Sequence changes in a nanobody designed against a transcriptional repressor from Opitutae

Target, a transcriptional repressor from Opitutae (possibly one domain of it): MQRHTRQGTAIREIVQQSERPLTASEIHRRAIGKLPNLGLATTYRHLRKLESEDRLVGVDYPGQPTRYEWADGEQKIHFGCRSCEKLFAVEEGDDFKEPKPPKLPHGYQVNGGEWILYGTCPACSSSQSSVTPSNS

Starting nanobody (both chains numbered sequentially as shown): QVQLAESGGGLVQPGGSLRLSCSASGGTGLPYYMGWYRQAPGKQRELVASIRNIRNIRTNYADSVKGRFTISRDNVEKRVYLEMNNLKPEDTAVYYCNARVRKDEYWGQGTQVTVSS

Here is the predicted structure of the unmutated complex.
């Protein structure tokens, strides 16, 4: 049916065009702006299909819903803002050198790792620093 | 500019095993994303398995191959492997190695896998 093609295209474009990983709820809210009758369950189904095709990646954020980002050929550092709870994908600098995996005792084999940094994003930092008491 | 070369395809009986290998050259290392896709005659190319680099380790398998196929990577030798066990006639296809580097995709020329009695 044409409806499924339009729904899949809308969801794909939202994830592909986003500059940060989005929750399924955030994707759904943006998608209903184009397709008002789209259900959340249908949104999850399209996300799972795109994930099965390796077109997006679920990013785990402890204690938070999974975020979804477009699966291109770039490594990214993820940054969790403790103020707004958004997850950001920050590009690595040109001189970034990937650290070697550590050797562990007793037959542990390292198959990889993830870097998730936590702090305050630029928007939240600007909002906090712009608050000035007014006295005349 | 990454160049990919597949090897290890062939004719095998149902229930048999094959190991595909894909070498990557032209870059400073094995690309972040490596995958195996396959295409049977008259069908669209479909994902078989994929693996990402060591920092963001993630493997993905098509439902039809889970438990039978294993993808692995060797960053030192710049190779990705697909171990295929318990092969079925439905696995007959040309198998393509895929790499993604930033916004670009690269494909090998493919290796034929034929599962037939």
């Amino acid at each position: 049916m044409q409806r499924h093609t339009r729904q899949g295209t809308a969801i794909r474009e939202i994830v592909q065009q986003s500059e940060r990983p989005l929750t399924a709820s955030e994707i759904h809210r943006r998608a209903i702006g184009k397709l008002p009758n789209l259900g959340l369950a249908t949104t999850y189904r399209h996300l799972r299909k795109l994930e099965s095709e390796d077109r997006l990646v679920g990013v785990d954020y402890p204690g938070q819903p999974t975020r979804y980002e477009w699966a291109d050929g770039e490594q990214k550092i993820h940054f969790g803002c403790r103020s707004c709870e958004k997850l950001f994908a920050v590009e690595e600098g040109d001189d970034f050198k990937e650290p070697k995996p550590p050797k562990l005792p007793h037959g542990y084999q390292v198959n990889g790792g993830e870097w998730i940094l936590y702090g305050t994003c630029p928007a939240c930092s600007s909002s906090q620093s712009s608050v000035t008491p007014s006295n005349s | 500019q990454v160049q990919l070369a597949e090897s290890g395809g062939g004719l095998v009986q149902p229930g048999g095993s094959l190991r595909l290998s894909c070498s990557a050259s032209g870059g400073t290392g094995l690309p972040y994303y490596m995958g195996w896709y396959r295409q049977a005659p008259g069908k669209q190319r479909e994902l078989v398995a994929s693996i990402r680099n060591i920092r963001n380790i993630r493997t993905n398998y098509a439902d039809s191959v889970k438990g039978r196929f294993t993808i692995s990577r060797d960053n030192v030798e710049k190779r990705v492997y697909l171990e295929m066990n318990n092969l079925k006639p439905e696995d007959t296809a040309v198998y393509y190695c895929n790499a993604r580097v930033r916004k670009d995709e690269y494909w090998g020329q493919g290796t034929q896998v034929t599962v037939s009695s």

The structures and outcomes in this document came from computed predictions rather than from measurements.

Trial 1. The starting design received glycine in place of Ser50 and serine in place of Arg52, both in CDR2, and was predicted to bind far more weakly. Ser50 had formed a hydrogen bond to target Asp54, while Arg52 had grazed target Asp54, Val57 and Ala71. The variant could not be placed reliably on the target. Removing a hydroxyl and a nearby positive charge together may have left the aspartate poorly paired.

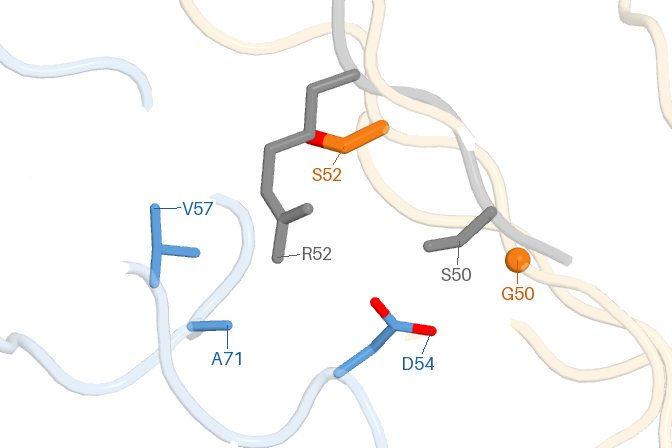
Serine in place of Arg52 and glycine in place of Ser50, with old side chains in gray, new ones in orange and target Asp54, Val57 and Ala71 in blue. Only one of the repeated predictions is pictured each time, with dashes for its possible hydrogen bonds; the text follows the consensus of the predictions, so the two can differ.

Trial 2. Phenylalanine in place of both Tyr32 and Ile54, with asparagine in place of both Arg52 and Arg102, was expected to hurt greatly. Tyr32 in CDR1 had rested against the target's Gly73, Glu74 and Gln75, and Arg102 in CDR3 had met the same loop through packing and a backbone hydrogen bond. The two CDR2 residues had made only marginal contact. No dependable pose emerged, so a loosened hold on this loop was only a possible cause.

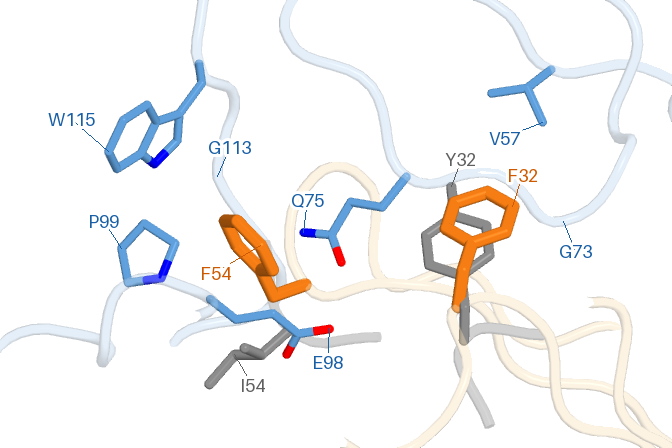
Phenylalanine in place of Ile54 and of Tyr32, with target residues including Gly73, Gln75, Glu98 and Trp115.

Trial 3. A variant with glutamine in place of Tyr32, phenylalanine in place of Arg100, isoleucine in place of Arg102 and serine in place of Glu105 came out far behind in the prediction. In CDR3, Arg100 had donated hydrogen bonds to the backbone of target Asp54 and Ala71, and Glu105 had formed a salt bridge with target Arg55. Phenylalanine has no side-chain donor and serine no charge, which may help explain why the binding mode became uncertain.

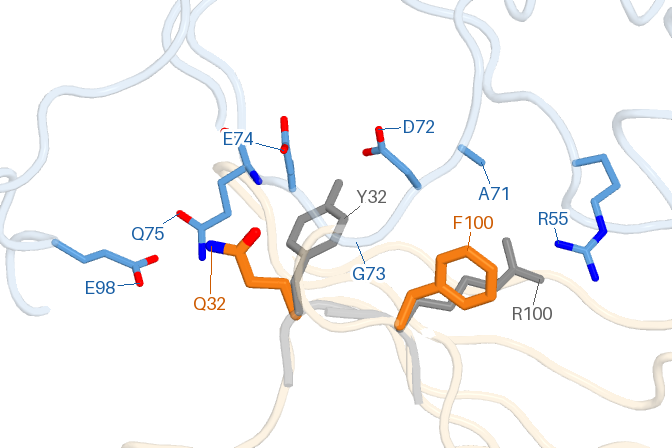
Phenylalanine in place of Arg100 and glutamine in place of Tyr32, laid onto the earlier pose, with target residues including Arg55 and Ala71 to Gln75.

Trial 4. Arginine in place of Tyr33 in CDR1 and leucine in place of Val101 in CDR3 were together predicted to be harmless, though no improvement. Tyr33 had packed against target Asp54 and hydrogen-bonded to it, whereas arginine formed a salt bridge there. Leucine, like valine, only brushed target Gly73. One polar partner for the aspartate apparently served about as well as another. The starting design remained the running best.

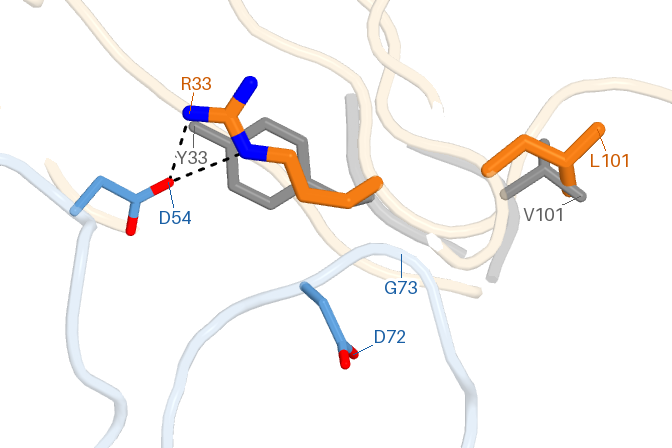
Arginine in place of Tyr33 and leucine in place of Val101, with target Asp54, Asp72 and Gly73.

Trial 5. Serine in place of Tyr33, leucine in place of Ile57, isoleucine in place of Arg58 and glutamine in place of Glu105 were expected to reduce affinity sharply. In CDR2, Ile57 had been peripheral, but Arg58 had paired with target Glu51 and bonded to the backbone of target Gly58. Tyr33 and Glu105 had engaged target Asp54 and Arg55, respectively. With several polar partners altered and no reliable complex, the loss could not be assigned to any one change.

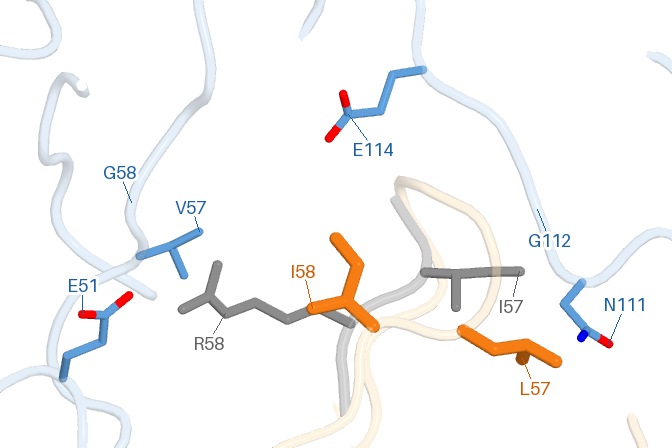
Isoleucine in place of Arg58 and leucine in place of Ile57, laid onto the earlier pose, with target residues including Glu51, Gly58 and Asn111.

Trial 6. With leucine in place of Tyr33, glycine in place of both Ser50 and Arg100, and isoleucine in place of Val101, the nanobody was predicted to bind much more weakly. Tyr33, Ser50 and Arg100 had all hydrogen-bonded to target Asp54, and none of the new residues had a polar side chain. Dismantling this cluster plausibly accounted for the lack of a well-defined pose.

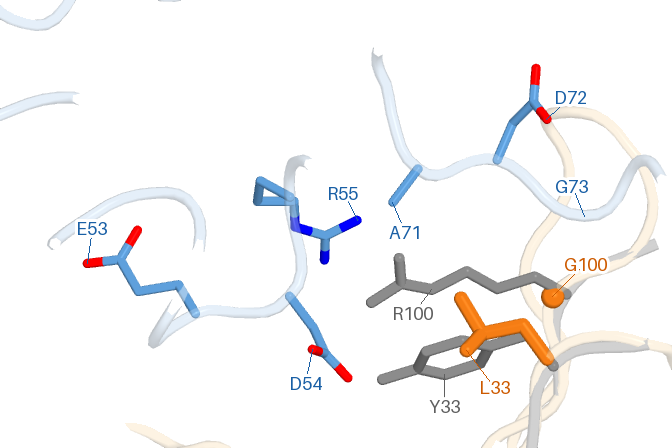
Glycine in place of Arg100 and leucine in place of Tyr33, laid onto the earlier pose, with target Glu53 to Arg55 and Ala71 to Gly73.

Trial 7. Glutamate in place of Asn53 and glutamine in place of Ile54, neighbours in CDR2, were expected to enhance affinity. Packing against target Gln75 passed from binder position 53, now only in light contact, to Gln54, whose predecessor had merely skimmed target Glu98. Binder Asn56 also gained contact with target Gly112, and binder Arg100 with target Asp72. An amide may have suited this polar surface better than a hydrocarbon, although neither change was isolated. Both were carried forward in the new running best.

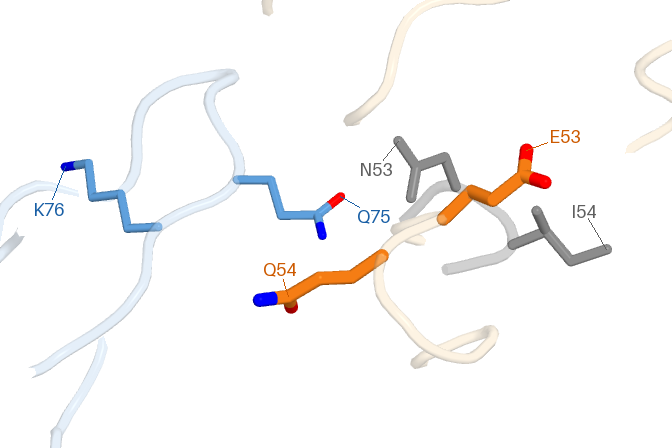
Glutamine in place of Ile54 and glutamate in place of Asn53, with the old binder laid onto the new pose beside target Gln75 and Lys76.

Trial 8. Proline in place of Leu30, aspartate in place of Asn56, and lysine in place of both Arg58 and Arg102 gave a design predicted to bind more tightly. Asp56 in CDR2 stayed against target Gly112 and added a hydrogen bond to target Gln75, which binder Arg55 now engaged too. Arg58 had only grazed target Val57 in the running best, whereas Lys58 formed a salt bridge with target Glu114. Lys102 kept the backbone bond to target Gly73, and position 30 in CDR1 made no lasting contact before or after. The new CDR2 contacts were the likeliest source of the gain, and all four changes entered the running best.

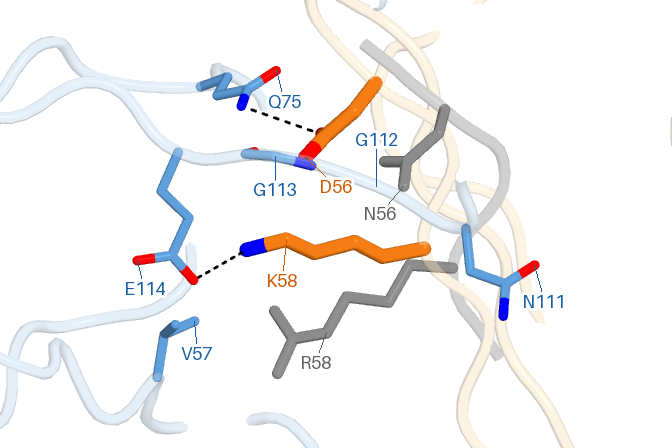
Aspartate in place of Asn56 and lysine in place of Arg58, with target Val57, Gln75 and Asn111 to Glu114.

Trial 9. Tryptophan in place of Tyr32 and leucine in place of Ile57 were expected to hurt. Where tyrosine had covered target Gly73 to Gln75, tryptophan lay against target Ala71 to Gly73 and bonded to the Asp72 backbone. Leu57 had no steady partner. The nanobody shifted and gained some contacts, but Tyr33 lost its hydrogen bond to target Asp54, and framework residues Tyr37 and Leu47 lost their hold on target Glu53. The larger ring may have been accommodated at the expense of the surrounding interface.

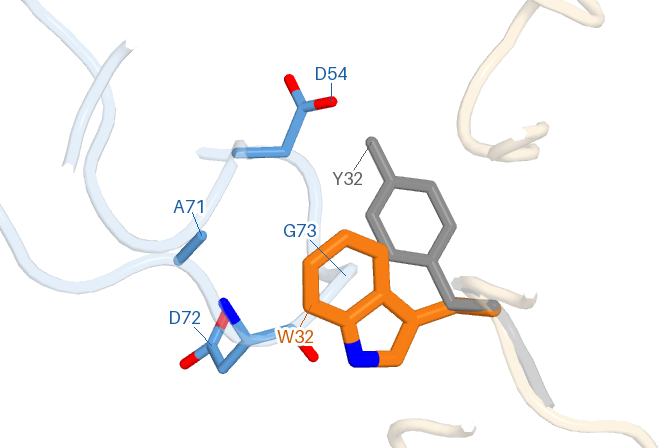
Tryptophan in place of Tyr32, with the old binder laid onto the new pose beside target Asp54 and Ala71 to Gly73.

Trial 10. The combination of serine in place of Tyr32, glutamate in place of Asp56, isoleucine in place of Val101 and asparagine in place of Glu105 was predicted to be very harmful. Ser32 bonded to the backbone of target Gly73 but lacked the ring's packing, while position 101 stayed marginal. Glu56 and Asn105 had no persistent partners, and binder Arg52 lost a salt bridge that it made with target Asp54 in the running best. These losses probably added up. Keeping the charge at position 56 did not preserve its contacts in this variant.

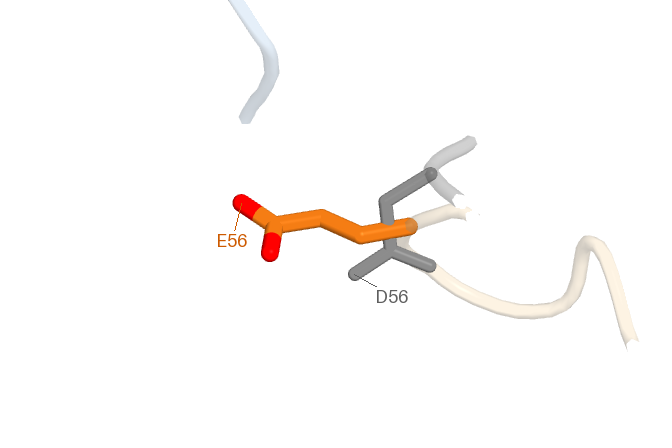
Glutamate in place of Asp56, with the old binder laid onto the new pose.

Trial 11. Phenylalanine in place of Lys103 and glycine in place of Glu105 left the nanobody far behind the running best in the prediction. Both CDR3 residues had formed salt bridges, Lys103 with target Asp72 and Glu105 with target Arg55. Neither replacement could pair with a charge, and glycine may also have loosened the loop. Either effect could have contributed to the absence of a credible pose.

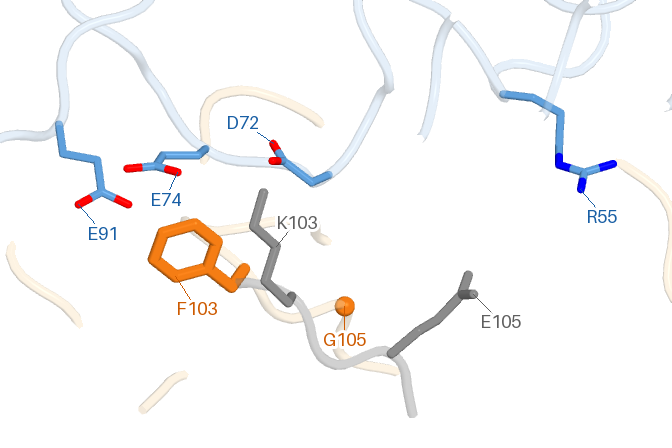
Phenylalanine in place of Lys103 and glycine in place of Glu105, with target Arg55, Asp72, Glu74 and Glu91.

Trial 12. Glutamine in place of Val101 and glycine in place of Lys102, both in CDR3, were expected to reduce affinity greatly. Position 101 lost its slight contact with target Gly73, and position 102 lost its backbone hydrogen bond to that residue. The pose moved, with binder Tyr32 sliding from target Glu74 and Gln75 toward Ala71 and Asp72, and binder Tyr37 releasing target Glu53. Although a backbone bond needs no particular side chain, glycine's flexibility may have disturbed the loop shape that presented it.

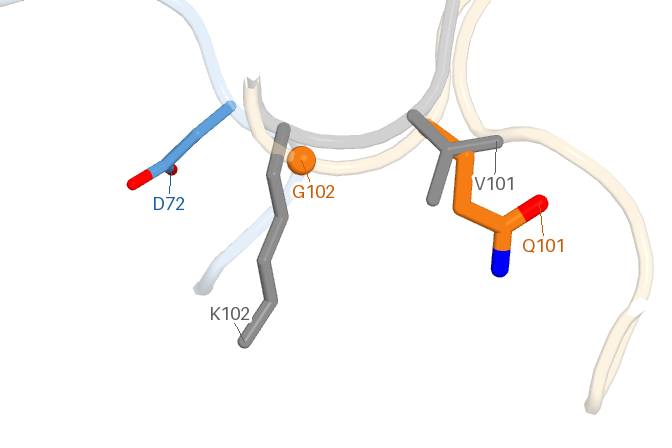
Glycine in place of Lys102 and glutamine in place of Val101, with the old binder laid onto the new pose beside target Asp72.

Trial 13. Histidine in place of Asp56, asparagine in place of Lys58, phenylalanine in place of Arg100 and aspartate in place of Glu105 were expected to hurt severely. Asp56 and Lys58 had tied CDR2 to target Gln75 and Glu114, and Arg100 had tied CDR3 to the target's backbone. Asp105 kept a charge suited to target Arg55, but the modelled complex was too uncertain to show whether the shorter side chain reached it.

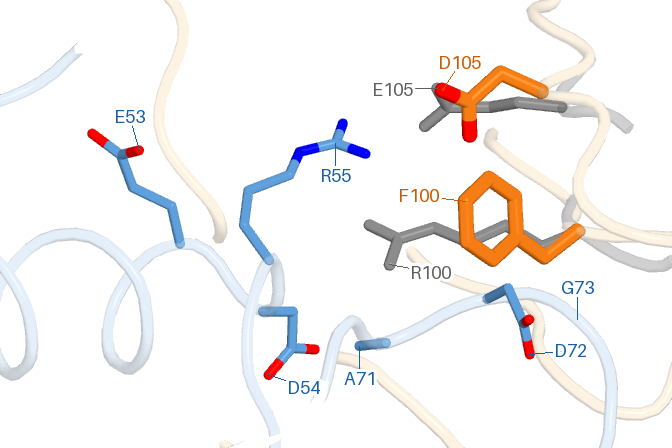
Phenylalanine in place of Arg100 and aspartate in place of Glu105, laid onto the earlier pose, with target Glu53 to Arg55 and Ala71 to Gly73.

Trial 14. A design carrying arginine in place of Tyr32, valine in place of Arg52, isoleucine in place of Arg100 and glycine in place of Glu105 was predicted to bind far more weakly. The changes removed the salt-bridge partners of target Asp54 and Arg55, along with the donors of Arg100 and the ring of Tyr32. No clear pose was obtained. Branched hydrocarbons were presumably poor substitutes for arginines facing carboxylate and carbonyl oxygens.

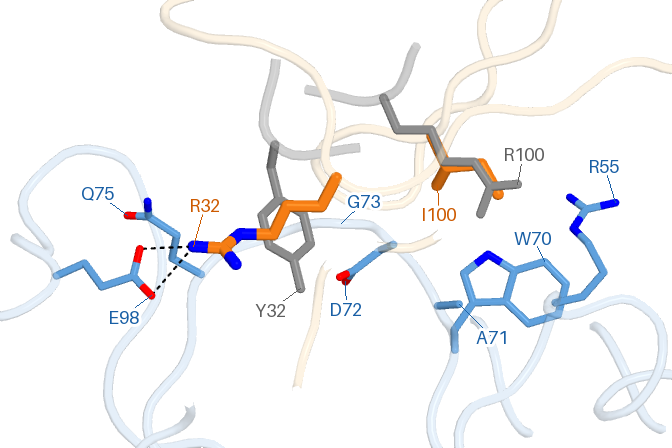
Isoleucine in place of Arg100 and arginine in place of Tyr32, with target residues including Arg55, Trp70 to Gly73 and Gln75.

Trial 15. Asparagine in place of both Tyr32 and Lys102, serine in place of Asp56 and leucine in place of Arg100 were predicted to be strongly harmful. Each original residue had contacted the target loop from Ala71 to Gln75. The variant's position was unresolved, perhaps because all three CDRs had their hold on that loop altered at once.

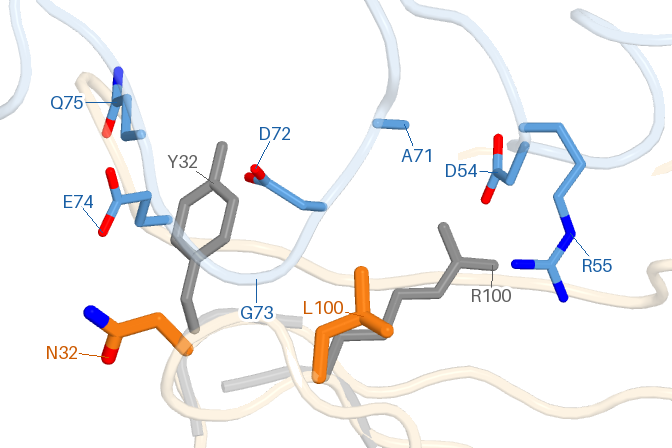
Leucine in place of Arg100 and asparagine in place of Tyr32, laid onto the earlier pose, with target Asp54, Arg55 and Ala71 to Gln75.

Trial 16. With leucine in place of Tyr33 and aspartate in place of Gln54, the design came out behind in the prediction. Leu33 only skimmed target Asp54 and, unlike tyrosine or arginine, offered it no polar group. The binder's new aspartate gained a hydrogen bond to target Gln75, but binder Arg55 and Asp56 lost theirs, and Arg100 no longer packed against target Asp72. The added bond apparently did not offset these losses.

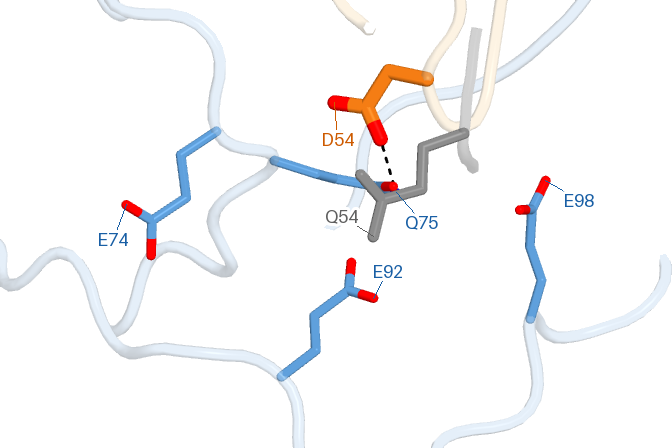
Aspartate in place of Gln54, with target Glu74, Gln75, Glu92 and Glu98.

Trial 17. Tyrosine in place of Gln54 and asparagine in place of Arg100 were expected to reduce affinity by a wide margin. Gln54 had lain against target Gln75, and Arg100 had bridged the backbone of target Asp54 and Ala71. Asparagine can donate hydrogen bonds but lacks arginine's reach and charge. That shortfall or the bulk of tyrosine could have been responsible, and there was no trustworthy pose to distinguish them.

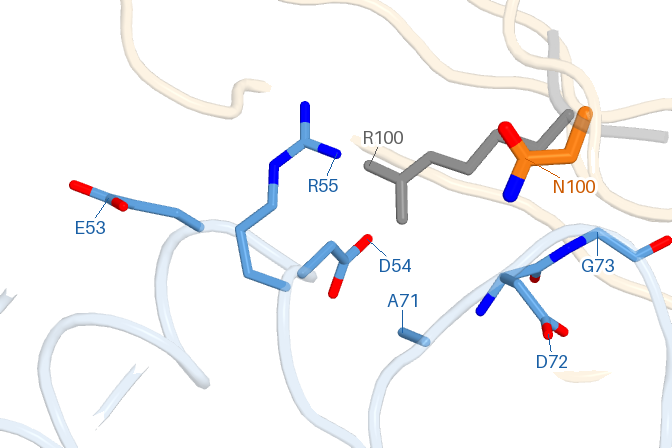
Asparagine in place of Arg100, laid onto the earlier pose, with target Glu53 to Arg55 and Ala71 to Gly73.

The overall best was the design from trial 8, which differed from the start by Pro30, Glu53, Gln54, Asp56, Lys58 and Lys102. It came out far ahead of the starting nanobody in the prediction, and its interface was modelled with moderate confidence.

Final nanobody: QVQLAESGGGLVQPGGSLRLSCSASGGTGPPYYMGWYRQAPGKQRELVASIREQRDIKTNYADSVKGRFTISRDNVEKRVYLEMNNLKPEDTAVYYCNARVKKDEYWGQGTQVTVSS

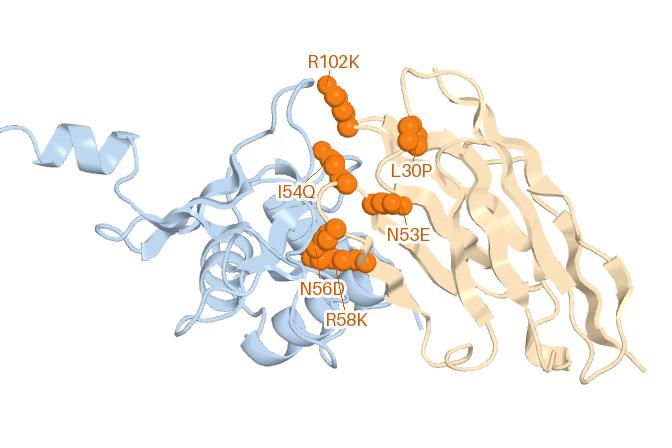
The whole final complex, with the target in pale blue, the binder in pale orange and side chains that differ from the start as orange spheres.

The predictions favored a largely polar binder that gripped target Asp54 and the target loop from Ala71 to Gln75, although every trial combined changes and preferences at single positions remained inferences. Target Asp54 was surrounded by donors from binder Tyr33, Ser50, Arg52 and Asn60, with arginine tolerated at position 33 and framework Tyr37 and Leu47 holding the adjacent target Glu53. The loop was best met by tyrosine at binder position 32, a backbone bond from lysine or arginine at 102, and the long donor side chain of Arg100, despite its nearness to the like charge of target Arg55. In CDR2, the favored design placed polar Gln54 and Asp56 against target Gln75. Binder Arg55, Lys58, Lys103 and Glu105 supplied opposite charges for target Glu92, Glu114, Asp72 and Arg55, respectively. The predictions disfavored every combination that replaced binder Tyr32, Arg100 or Glu105, put glycine into CDR3, or stripped donors from around target Asp54.